# A nanobody on the N-terminal helix of RecX

## The target and its site

The target is the regulatory protein RecX from an unclassified gammaproteobacterium, and the chain studied here may be only one domain of it. RecX proteins are best known as modulators of the recombinase RecA.

Target sequence: MLRQAALSLLAQREQSEGELLRKLGRRFPGFDSLKAEVIAQLQSDGLQSDVRLAESYVRYRSQRGQGPNKIRNELSQKGVASSLITESLNDESIDWVALARFVVEKRFGESLVSSDLEPKERARRSRFLQQRGFHYEHISAAL

The binder is a nanobody, a single antibody domain that reaches its target mainly through three loops, CDR1, CDR2 and CDR3.

Starting binder sequence: EVQLVESGGGVVQPGGSLRLSCVASRINLSSSIMAWYRQTPGNQRDWLATIFSSRRPLYADSVKGRFTVSRDNAKNTVYLQMNSLRPEDTALYYCRDLLSDYWGQGTLVTVSS

Here is the predicted structure of the unmutated complex.
Amino acid sequence: MLRQAALSLLAQREQSEGELLRKLGRRFPGFDSLKAEVIAQLQSDGLQSDVRLAESYVRYRSQRGQGPNKIRNELSQKGVASSLITESLNDESIDWVALARFVVEKRFGESLVSSDLEPKERARRSRFLQQRGFHYEHISAAL
Amino acid sequence: EVQLVESGGGVVQPGGSLRLSCVASRINLSSSIMAWYRQTPGNQRDWLATIFSSRRPLYADSVKGRFTVSRDNAKNTVYLQMNSLRPEDTALYYCRDLLSDYWGQGTLVTVSS
Repeated sequence: MLRQAALSLLAQREQSEGELLRKLGRRFPGFDSLKAEVIAQLQSDGLQSDVRLAESYVRYRSQRGQGPNKIRNELSQKGVASSLITESLNDESIDWVALARFVVEKRFGESLVSSDLEPKERARRSRFLQQRGFHYEHISAAL
Repeated sequence: EVQLVESGGGVVQPGGSLRLSCVASRINLSSSIMAWYRQTPGNQRDWLATIFSSRRPLYADSVKGRFTVSRDNAKNTVYLQMNSLRPEDTALYYCRDLLSDYWGQGTLVTVSS
């Protein structure tokens, strides 16, 4: 019953350990040691992995133009450990500066060379990238 | 009674390919979650791949990119396509129905030159 409920949740999508515990806790109050045993078995059988969830989430969200601050907050809300979030965001295949540049060009269109931007327009584009979750270092380099 | 029967094992050279089959009787696999495992002597069974009823697959890191799991619900069969085989892939391969927790008897794969 507890295992079948967990498998049903995982069949829908990847779940973090924290998400799974929370959802099972709402349906099956108590049984804390049994929940831990079920989750450990699911992990040993490869059905649940915070590492796999974090890596796929980072790639999916970054490809949709989201910056690392926003992705970190979203993964933290899913209960993923901070050290794992940091490792996933440091994926060398993700060029955050190039992504920020692409996102701002897509939003504001083909633009003048960045050295020609008026201060107010540079500030406007910087705020847009901040709202997308990019670090100041990435924004500075992209603009 | 429920039976899962694996087949397709054999001897193959490194770099070769094999396709394993897992045929079920007395259970309909179309709504089930199926998985493949392997075991070497003296070790626990290692999870390799899972395929959900939606056909969404999951893979262990050790086989990702080389192995592909699939299902044919009309034939009540799950497959494991194994490419770029290595000597360390030598093992007894099992399929498992994760909902009913039934296991097959296994099929032996030997990768050697």

Residues are numbered sequentially along each chain as shown, so binder numbers may differ from antibody schemes. Every structure and every binding effect described here is computed; none has been measured.

The site has two neighboring parts. One is the target's first helix, with R3, Q4, L7, L10, A11 and Q12, running into a loop at R13 and E14. The other is a turn at S44, D45, G46 and L47, with R52 on the helix beyond. The surface is therefore mixed: leucines offer greasy contact, while arginines and acids lie close around them.

In the starting model, binder I33 in CDR1 packs against target L7. Framework residues Y37 and W47 hydrogen-bond at target D45, and W47 also rests on D45 and G46. CDR2 supplies T50, F52, R56 and L58; CDR3 supplies R96 and L98. This starting design is the first incumbent, and each mutant below is compared with the incumbent of its moment.

## CDR2 over the leucines

The first mutant combines three CDR2 swaps, F52K/R56G/L58I. Honestly, it looks like a large step backward in predicted binding, and the starting design remains the incumbent. There, F52 packs on target L10, A11 and L47, R56 hydrogen-bonds to the backbone of L10 and packs on R13, and L58 covers L47 and R52. In the mutant, none of the three new side chains can be placed reliably. A charged lysine probably suits the greasy patch under position 52 poorly, but the swaps came together and none can be blamed alone.

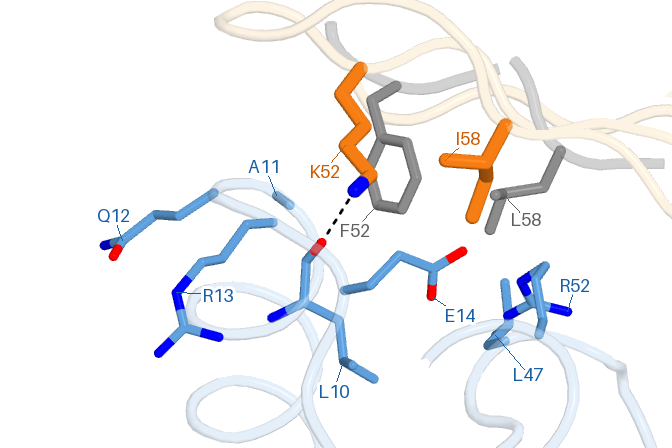
Close-up of F52K and L58I near target L10, A11, L47 and R52, with old side chains in gray, new ones in orange and the target's residues in blue. Each close-up shows one of several predicted models, with close polar atoms joined by dashes; the discussion ignores those that don't recur across predictions.

Next comes a single swap, F52L. Relative to the incumbent, predicted binding deteriorates, so phenylalanine stays. F52 lies across target L10, A11 and L47, whereas the model gives no dependable position for L52. Leucine is still hydrophobic, but it is smaller and lacks the aromatic ring, so it probably covers this patch less fully.

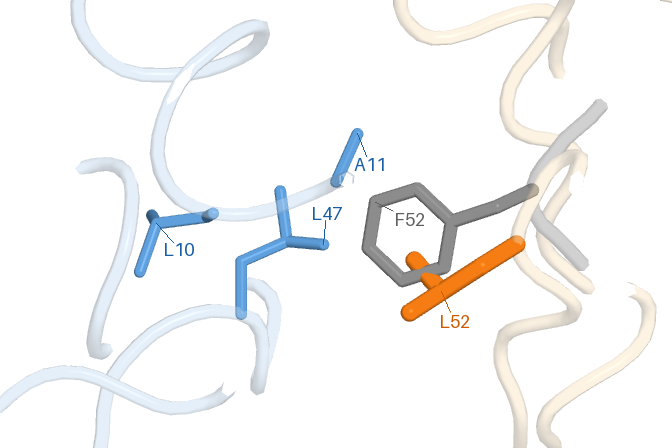
Close-up of F52L with target L10, A11 and L47.

L58D puts an acid at the far side of CDR2. Binding to the target under this swap is predicted to be impaired, and the incumbent is kept. L58 packs on target L47 and R52; D58 gains a salt bridge with R52 but leaves L47 and sits near E14, another acid. Elsewhere, binder R55 takes up a hydrogen bond to the backbone of L10 and packs on R13, while Y37 loses its bond to D45, F52 its contact with L10, and R56 its bond to the L10 backbone. The new salt bridge apparently does not repay the lost greasy contact and the repulsion from E14.

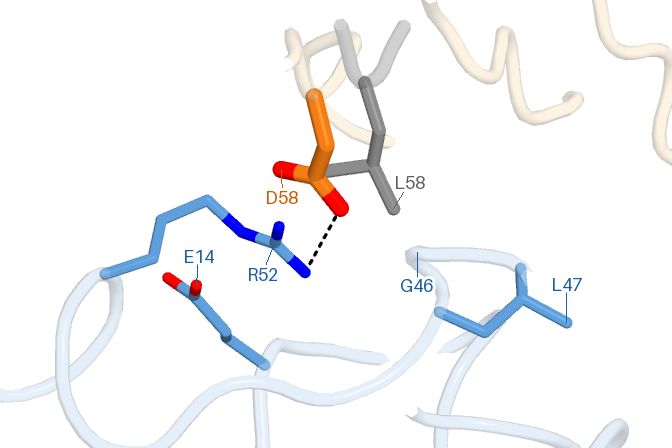
Close-up of L58D with target E14, G46, L47 and R52.

## CDR3 beside R3 and D45

The R96N mutant moves to CDR3. Under this swap, the predicted affinity of the binder hardly moves, and the incumbent is retained. R96 forms a salt bridge with target D45 but also lies near R3, which carries the same positive charge. N96 makes no lasting contact with the target. Losing an attraction and a repulsion together may roughly balance. CDR2 shifts too: R55 now bonds to the L10 backbone and packs on R13 and E14, while R56 gives up its contacts with L10 and R13, and F52 leaves L10.

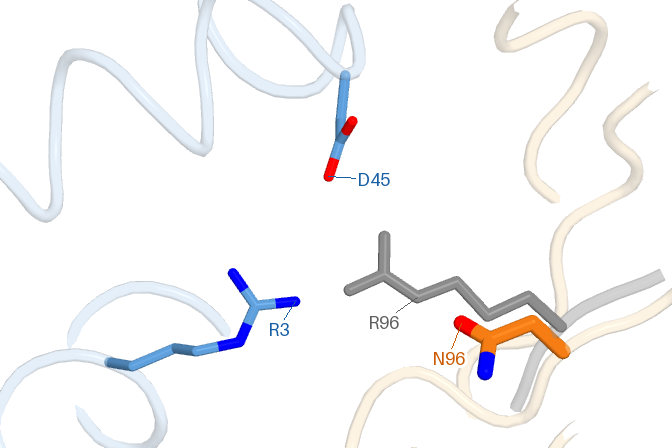
Close-up of R96N with target R3 and D45.

T50I/R96D/L98W changes CDR2 and CDR3 at once. Next to the incumbent, this mutant is predicted to bind the target far worse, and it is set aside. T50 and L98 both pack on target L47, and R96 pairs with D45; the model offers no trustworthy placement for any replacement. Aspartate at 96 would bring a negative charge toward the acid D45, a likely source of repulsion. The group result still cannot say how much each swap contributes.

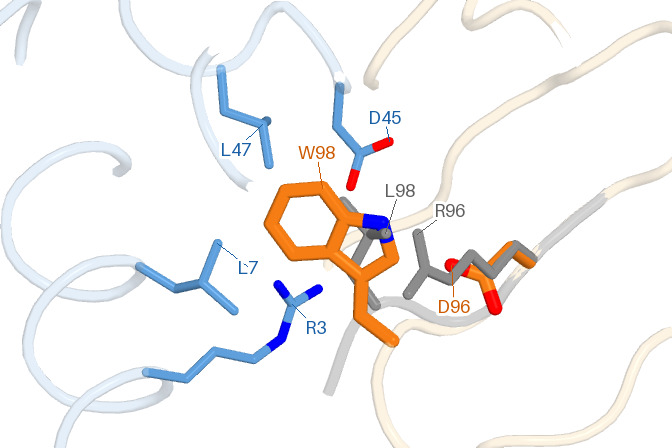
Close-up of R96D and L98W, laid onto the earlier design's pose, with target R3, L7, D45 and L47.

## The neighboring arginines of CDR2

R56Y replaces the second of two adjacent binder arginines. Honestly, it looks like an improvement in predicted binding, and this mutant becomes the incumbent. R56 had bonded to the backbone of target L10 and packed on R13, yet Y56 settles on no target residue. Its neighbor R55 takes over, bonding to the L10 backbone and packing on A11 and R13, while F52 loses touch with L10. Removing one positive charge from the vicinity of target R13 may help.

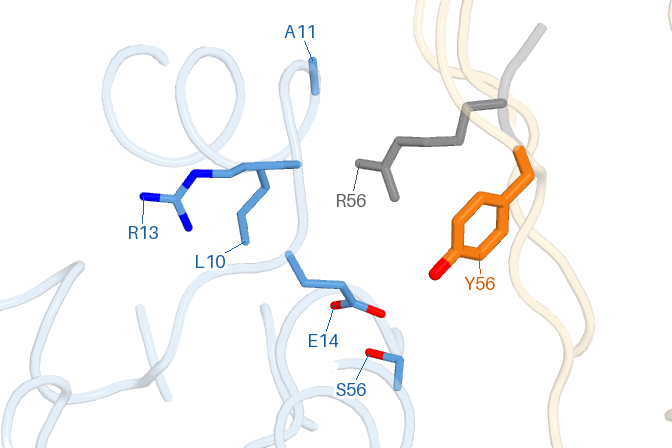
Close-up of R56Y with target L10, A11, R13 and E14.

## CDR3 between R3 and L47

L98V trims one CDR3 side chain. Relative to the new incumbent, predicted binding deteriorates badly, and leucine is kept. L98 packs on target L47, while its backbone hydrogen-bonds to R3. V98 cannot be located with any assurance. Valine is smaller and may reach L47 less well, though that alone hardly accounts for so large a drop.

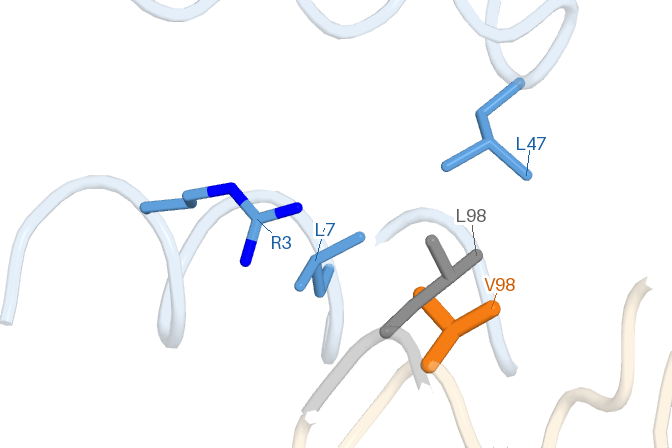
Close-up of L98V with target R3, L7 and L47.

R55M/L58Q/R96D spans both loops. Binding to the target under these swaps is predicted to be severely impaired, and the incumbent survives. In it, R55 forms a salt bridge with target E14, bonds to the backbone of L10 and R13, and packs on A11, R13 and E14. L58 rests on R52, and R96 pairs with D45. The model settles none of the three substitutes. Methionine has no charge to offer E14, which probably matters, but the swaps cannot be separated.

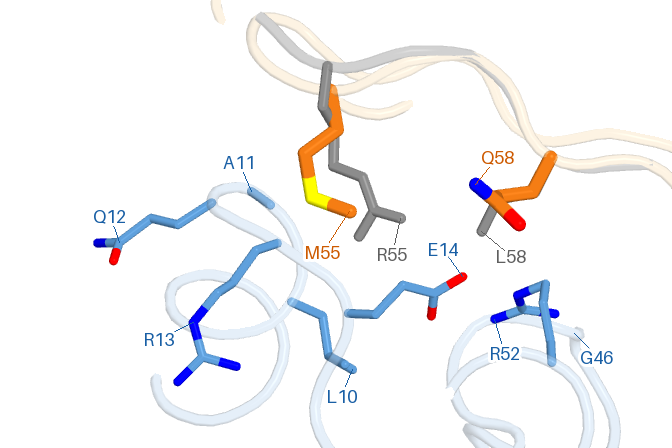
Close-up of R55M and L58Q, laid onto the earlier design's pose, with target L10, R13, E14 and R52.

R96G strips position 96 of its side chain. Under this swap, the predicted affinity of the binder moves sharply downward, and arginine remains. The salt bridge to target D45 goes, along with the nearness to R3, and the model has no firm place for G96. Yet asparagine also gave up that salt bridge, on the earlier incumbent, at little predicted cost. The lost contact therefore does not fully explain this result; glycine, unlike asparagine, leaves no side chain at all.

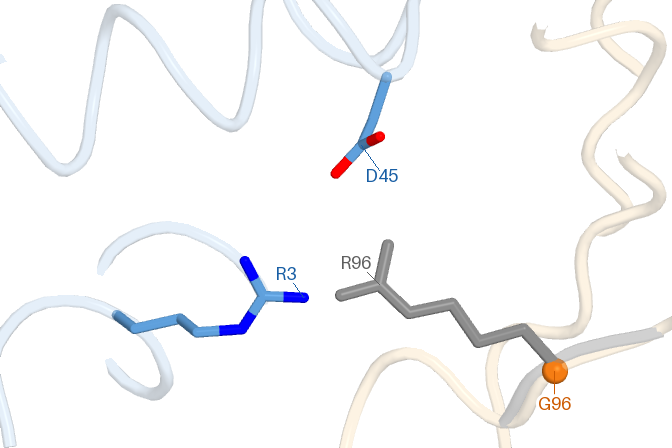
Close-up of R96G, laid onto the earlier design's pose, with target R3 and D45.

S54K/L98V/L99I joins one CDR2 swap to two in CDR3. Next to the incumbent, this mutant is predicted to bind the target better, and all three swaps are carried forward. S54 had only grazed target A11, and K54 finds no stable partner. V98 keeps the backbone bond to R3 but packs on L7 instead of L47. L99 had packed on L7; I99 instead makes a backbone bond to R3. T50 also loses its packing on L47. L98V alone fared far worse, so its effect seems to depend on its companions, though which of them matters is unresolved.

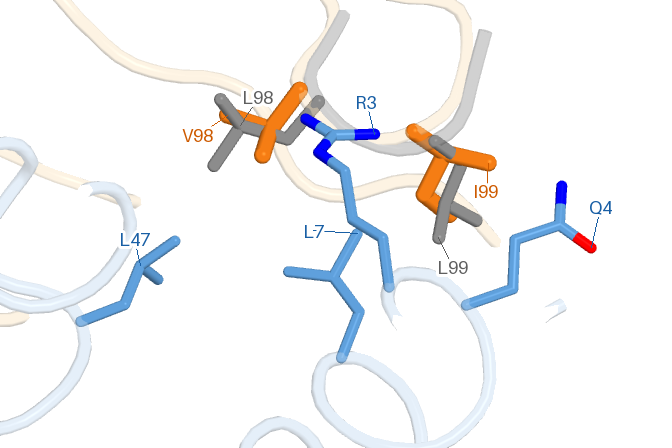
Close-up of L98V and L99I with target R3, Q4, L7 and L47.

## CDR2 facing L47 and R52

T50Q enlarges a small polar side chain. Honestly, it looks like a large step backward in predicted binding, and threonine is retained. T50 makes only light contact with target D45 and L47, so little is visibly lost, and Q50 has no settled position in the model. Glutamine is both larger and polar, which probably fits poorly beside L47.

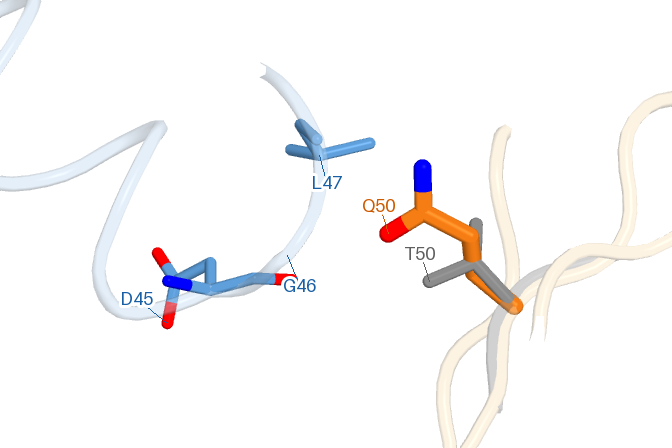
Close-up of T50Q, laid onto the earlier design's pose, with target D45, G46 and L47.

L58M exchanges one hydrophobe for another. Relative to the incumbent, predicted binding deteriorates greatly, and leucine holds its place. This is surprising from the contacts: M58 keeps L58's packing on target R52 and adds L47, while T50 also regains L47. On the other side, Y37 loses its hydrogen bond to D45, and R55 moves away from the like charge of R52. These changes do not clearly explain the size of the drop.

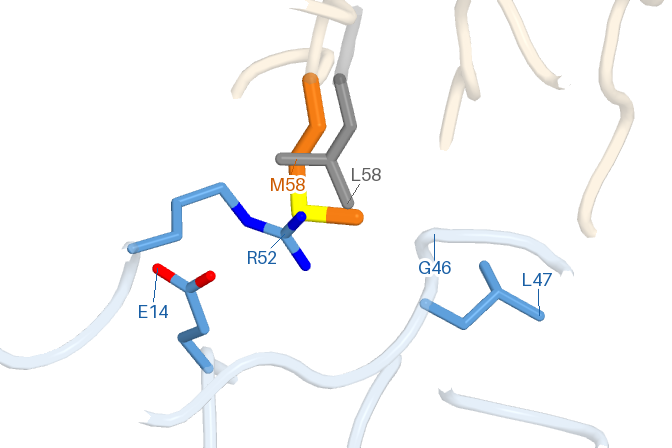
Close-up of L58M with target E14, G46, L47 and R52.

## R55 and the CDR3 tip

R55G/V98L/I99G alters three contact residues. Binding to the target under these swaps is predicted to be gravely impaired, and the incumbent is unchanged. R55 bonds to the backbone of target L10, packs on Q12, R13 and E14, and forms a salt bridge with E14, despite lying near R52. V98 packs on L7, and both V98 and I99 make backbone bonds to R3. No replacement is confidently positioned. Glycine at 55 cannot pair with E14, a probable loss, but the CDR3 swaps may contribute as well.

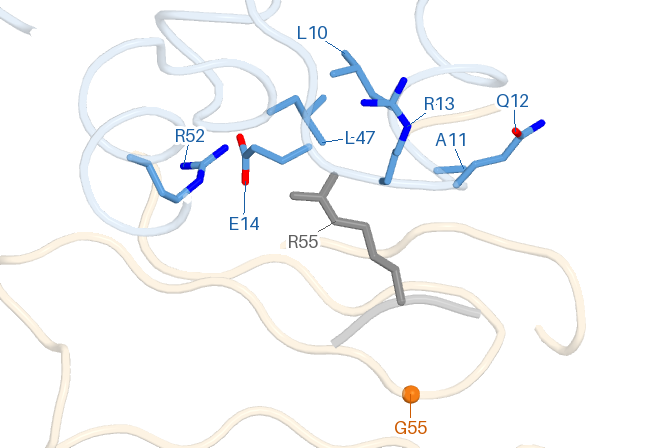
Close-up of R55G, laid onto the earlier design's pose, with target L10, Q12, R13, E14 and R52.

## Position 50 and the turn at G46

T50I returns to position 50, this time alone. Under this swap, the predicted affinity of the binder moves upward, and the mutant becomes the incumbent. Where T50 had barely met target D45 and L47, I50 packs on G46 and L47. W47 loses its hydrogen bond to the D45 backbone. Added hydrophobic contact with L47 probably outweighs that loss.

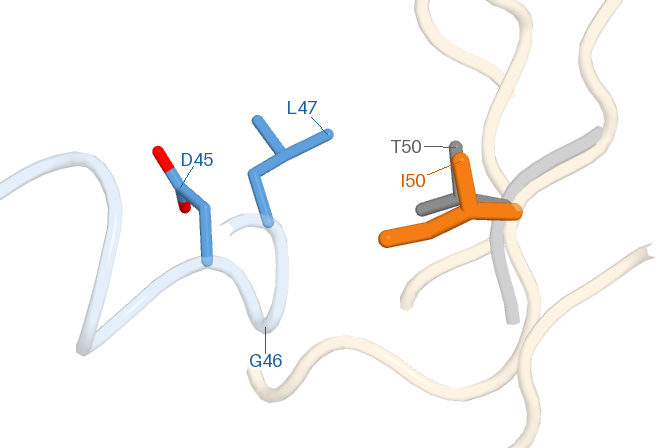
Close-up of T50I with target D45, G46 and L47.

L58I changes only the shape of an aliphatic side chain. Next to the incumbent, this mutant is predicted to bind the target about equally well, and the incumbent stays. I58 packs on target R52 just as L58 does, and I99 gains contact with L7. The two side chains are alike in size and greasiness, which fits the near tie.

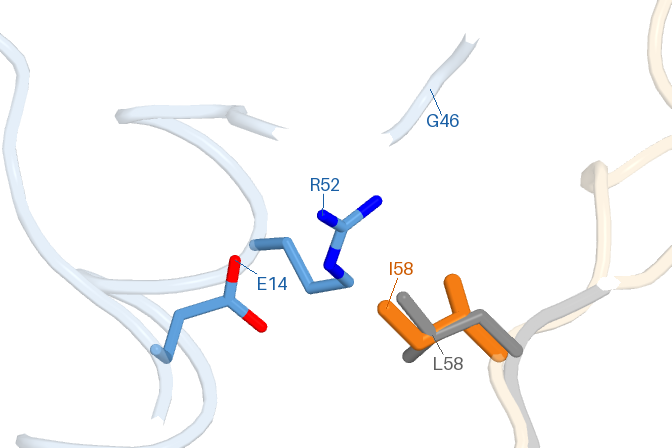
Close-up of L58I with target E14, G46 and R52.

## Small polar changes across both loops

F52Y/V98T/D101E makes three modest-looking swaps. Honestly, it looks like a large step backward in predicted binding, and none is adopted. F52 packs on target A11 and L47, V98 packs on L7 and bonds through its backbone to R3, and D101 only brushes R3. The model is unsure where any of the new residues sits. Tyrosine and threonine each add a polar group where the incumbent makes greasy contact, a plausible cost, but the blame cannot be divided.

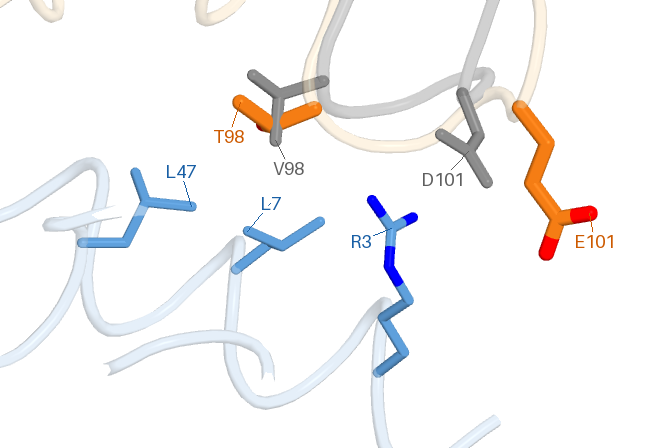
Close-up of V98T and D101E, laid onto the earlier design's pose, with target R3, L7 and L47.

I50E/R55K/I99L also reaches across CDR2 and CDR3. Relative to the incumbent, predicted binding deteriorates heavily, and the swaps are dropped. I50 packs on target G46 and L47; R55 bonds to the L10 backbone, packs on A11, Q12 and R13, and pairs with E14; I99 makes backbone bonds to R3 and Q4. All three positions become uncertain in the mutant. A charged glutamate is probably a poor match for L47, though R55K and I99L could also do harm.

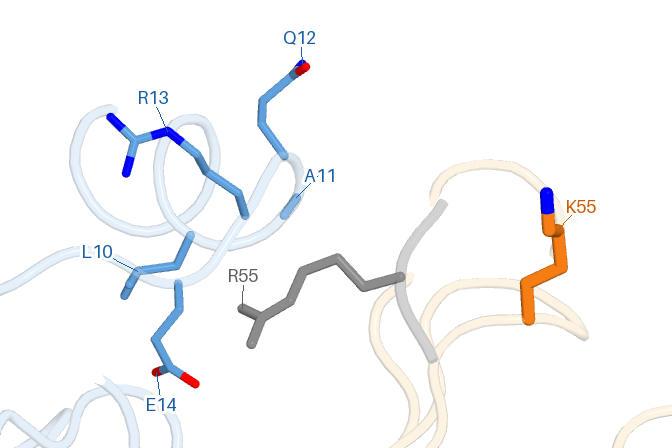
Close-up of R55K, laid onto the earlier design's pose, with target L10, A11, Q12, R13 and E14.

## Position 58 beside R52

L58D is tried again, now on a changed background. Binding to the target under this swap is predicted to be strongly impaired, and leucine stays. L58 packs on target R52, while D58 has no clear position. An acid might be expected to attract R52, as it did in the starting design, but there too predicted binding fell. Swapping a greasy side chain for a charged one seems costly here in either setting.

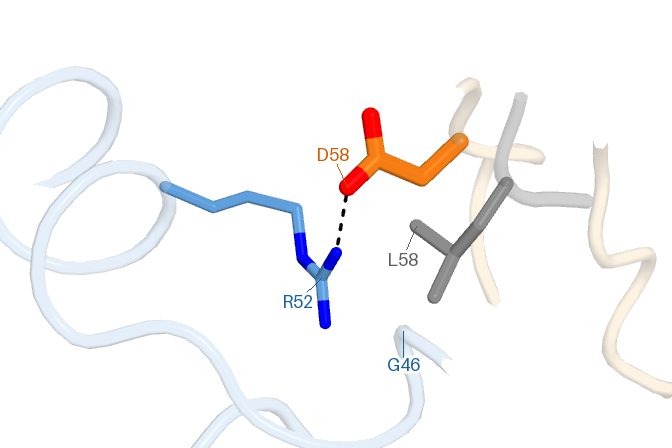
Close-up of L58D with target G46 and R52.

## The assembled interface

The best design is the T50I mutant, which also carries R56Y and S54K/L98V/L99I. It is predicted to bind far better than the starting design, and its modelled interface is confident.

Final binder sequence: EVQLVESGGGVVQPGGSLRLSCVASRINLSSSIMAWYRQTPGNQRDWLAIIFSKRYPLYADSVKGRFTVSRDNAKNTVYLQMNSLRPEDTALYYCRDVISDYWGQGTLVTVSS

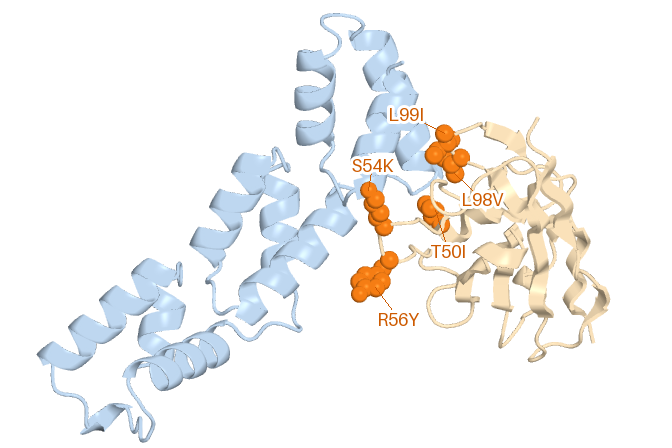
The whole final complex, with the target in pale blue, the binder in pale orange and the side chains that differ from the start as orange spheres.

## What this target wants from a binder

The predictions favor a greasy core with charges placed carefully around it. At binder position 50, facing target G46 and L47, they favor a hydrophobe: isoleucine improves on threonine, glutamine does badly, and glutamate appears only in a failing group. Position 52, over A11 and L47, favors phenylalanine. Leucine is weaker there in the predictions, while lysine and tyrosine were tried only in company. Position 58, against R52, accepts leucine or isoleucine but not aspartate; methionine also fares badly, for reasons the contacts leave open.

Charge is most useful where it finds an opposite partner. R55 pairs with target E14 and bonds to the L10 backbone, and every group that replaced it did far worse, though no swap there was tested alone. At 56, tyrosine is favored over a second arginine. At 96, arginine pairs with D45; asparagine matched it in the starting design, glycine did not in a later one, and aspartate was never tested alone.

In CDR3, V98 packs on target L7, and V98 and I99 hold R3 through their backbones. The predictions favor this pair together with K54, not L98V alone. I33, Y37 and W47 support the same site from outside these loops, but no swap tested them. What the predictions advise against, then, is polar or acidic side chains facing L47, and judging a swap by one new contact without asking what its neighbors give up.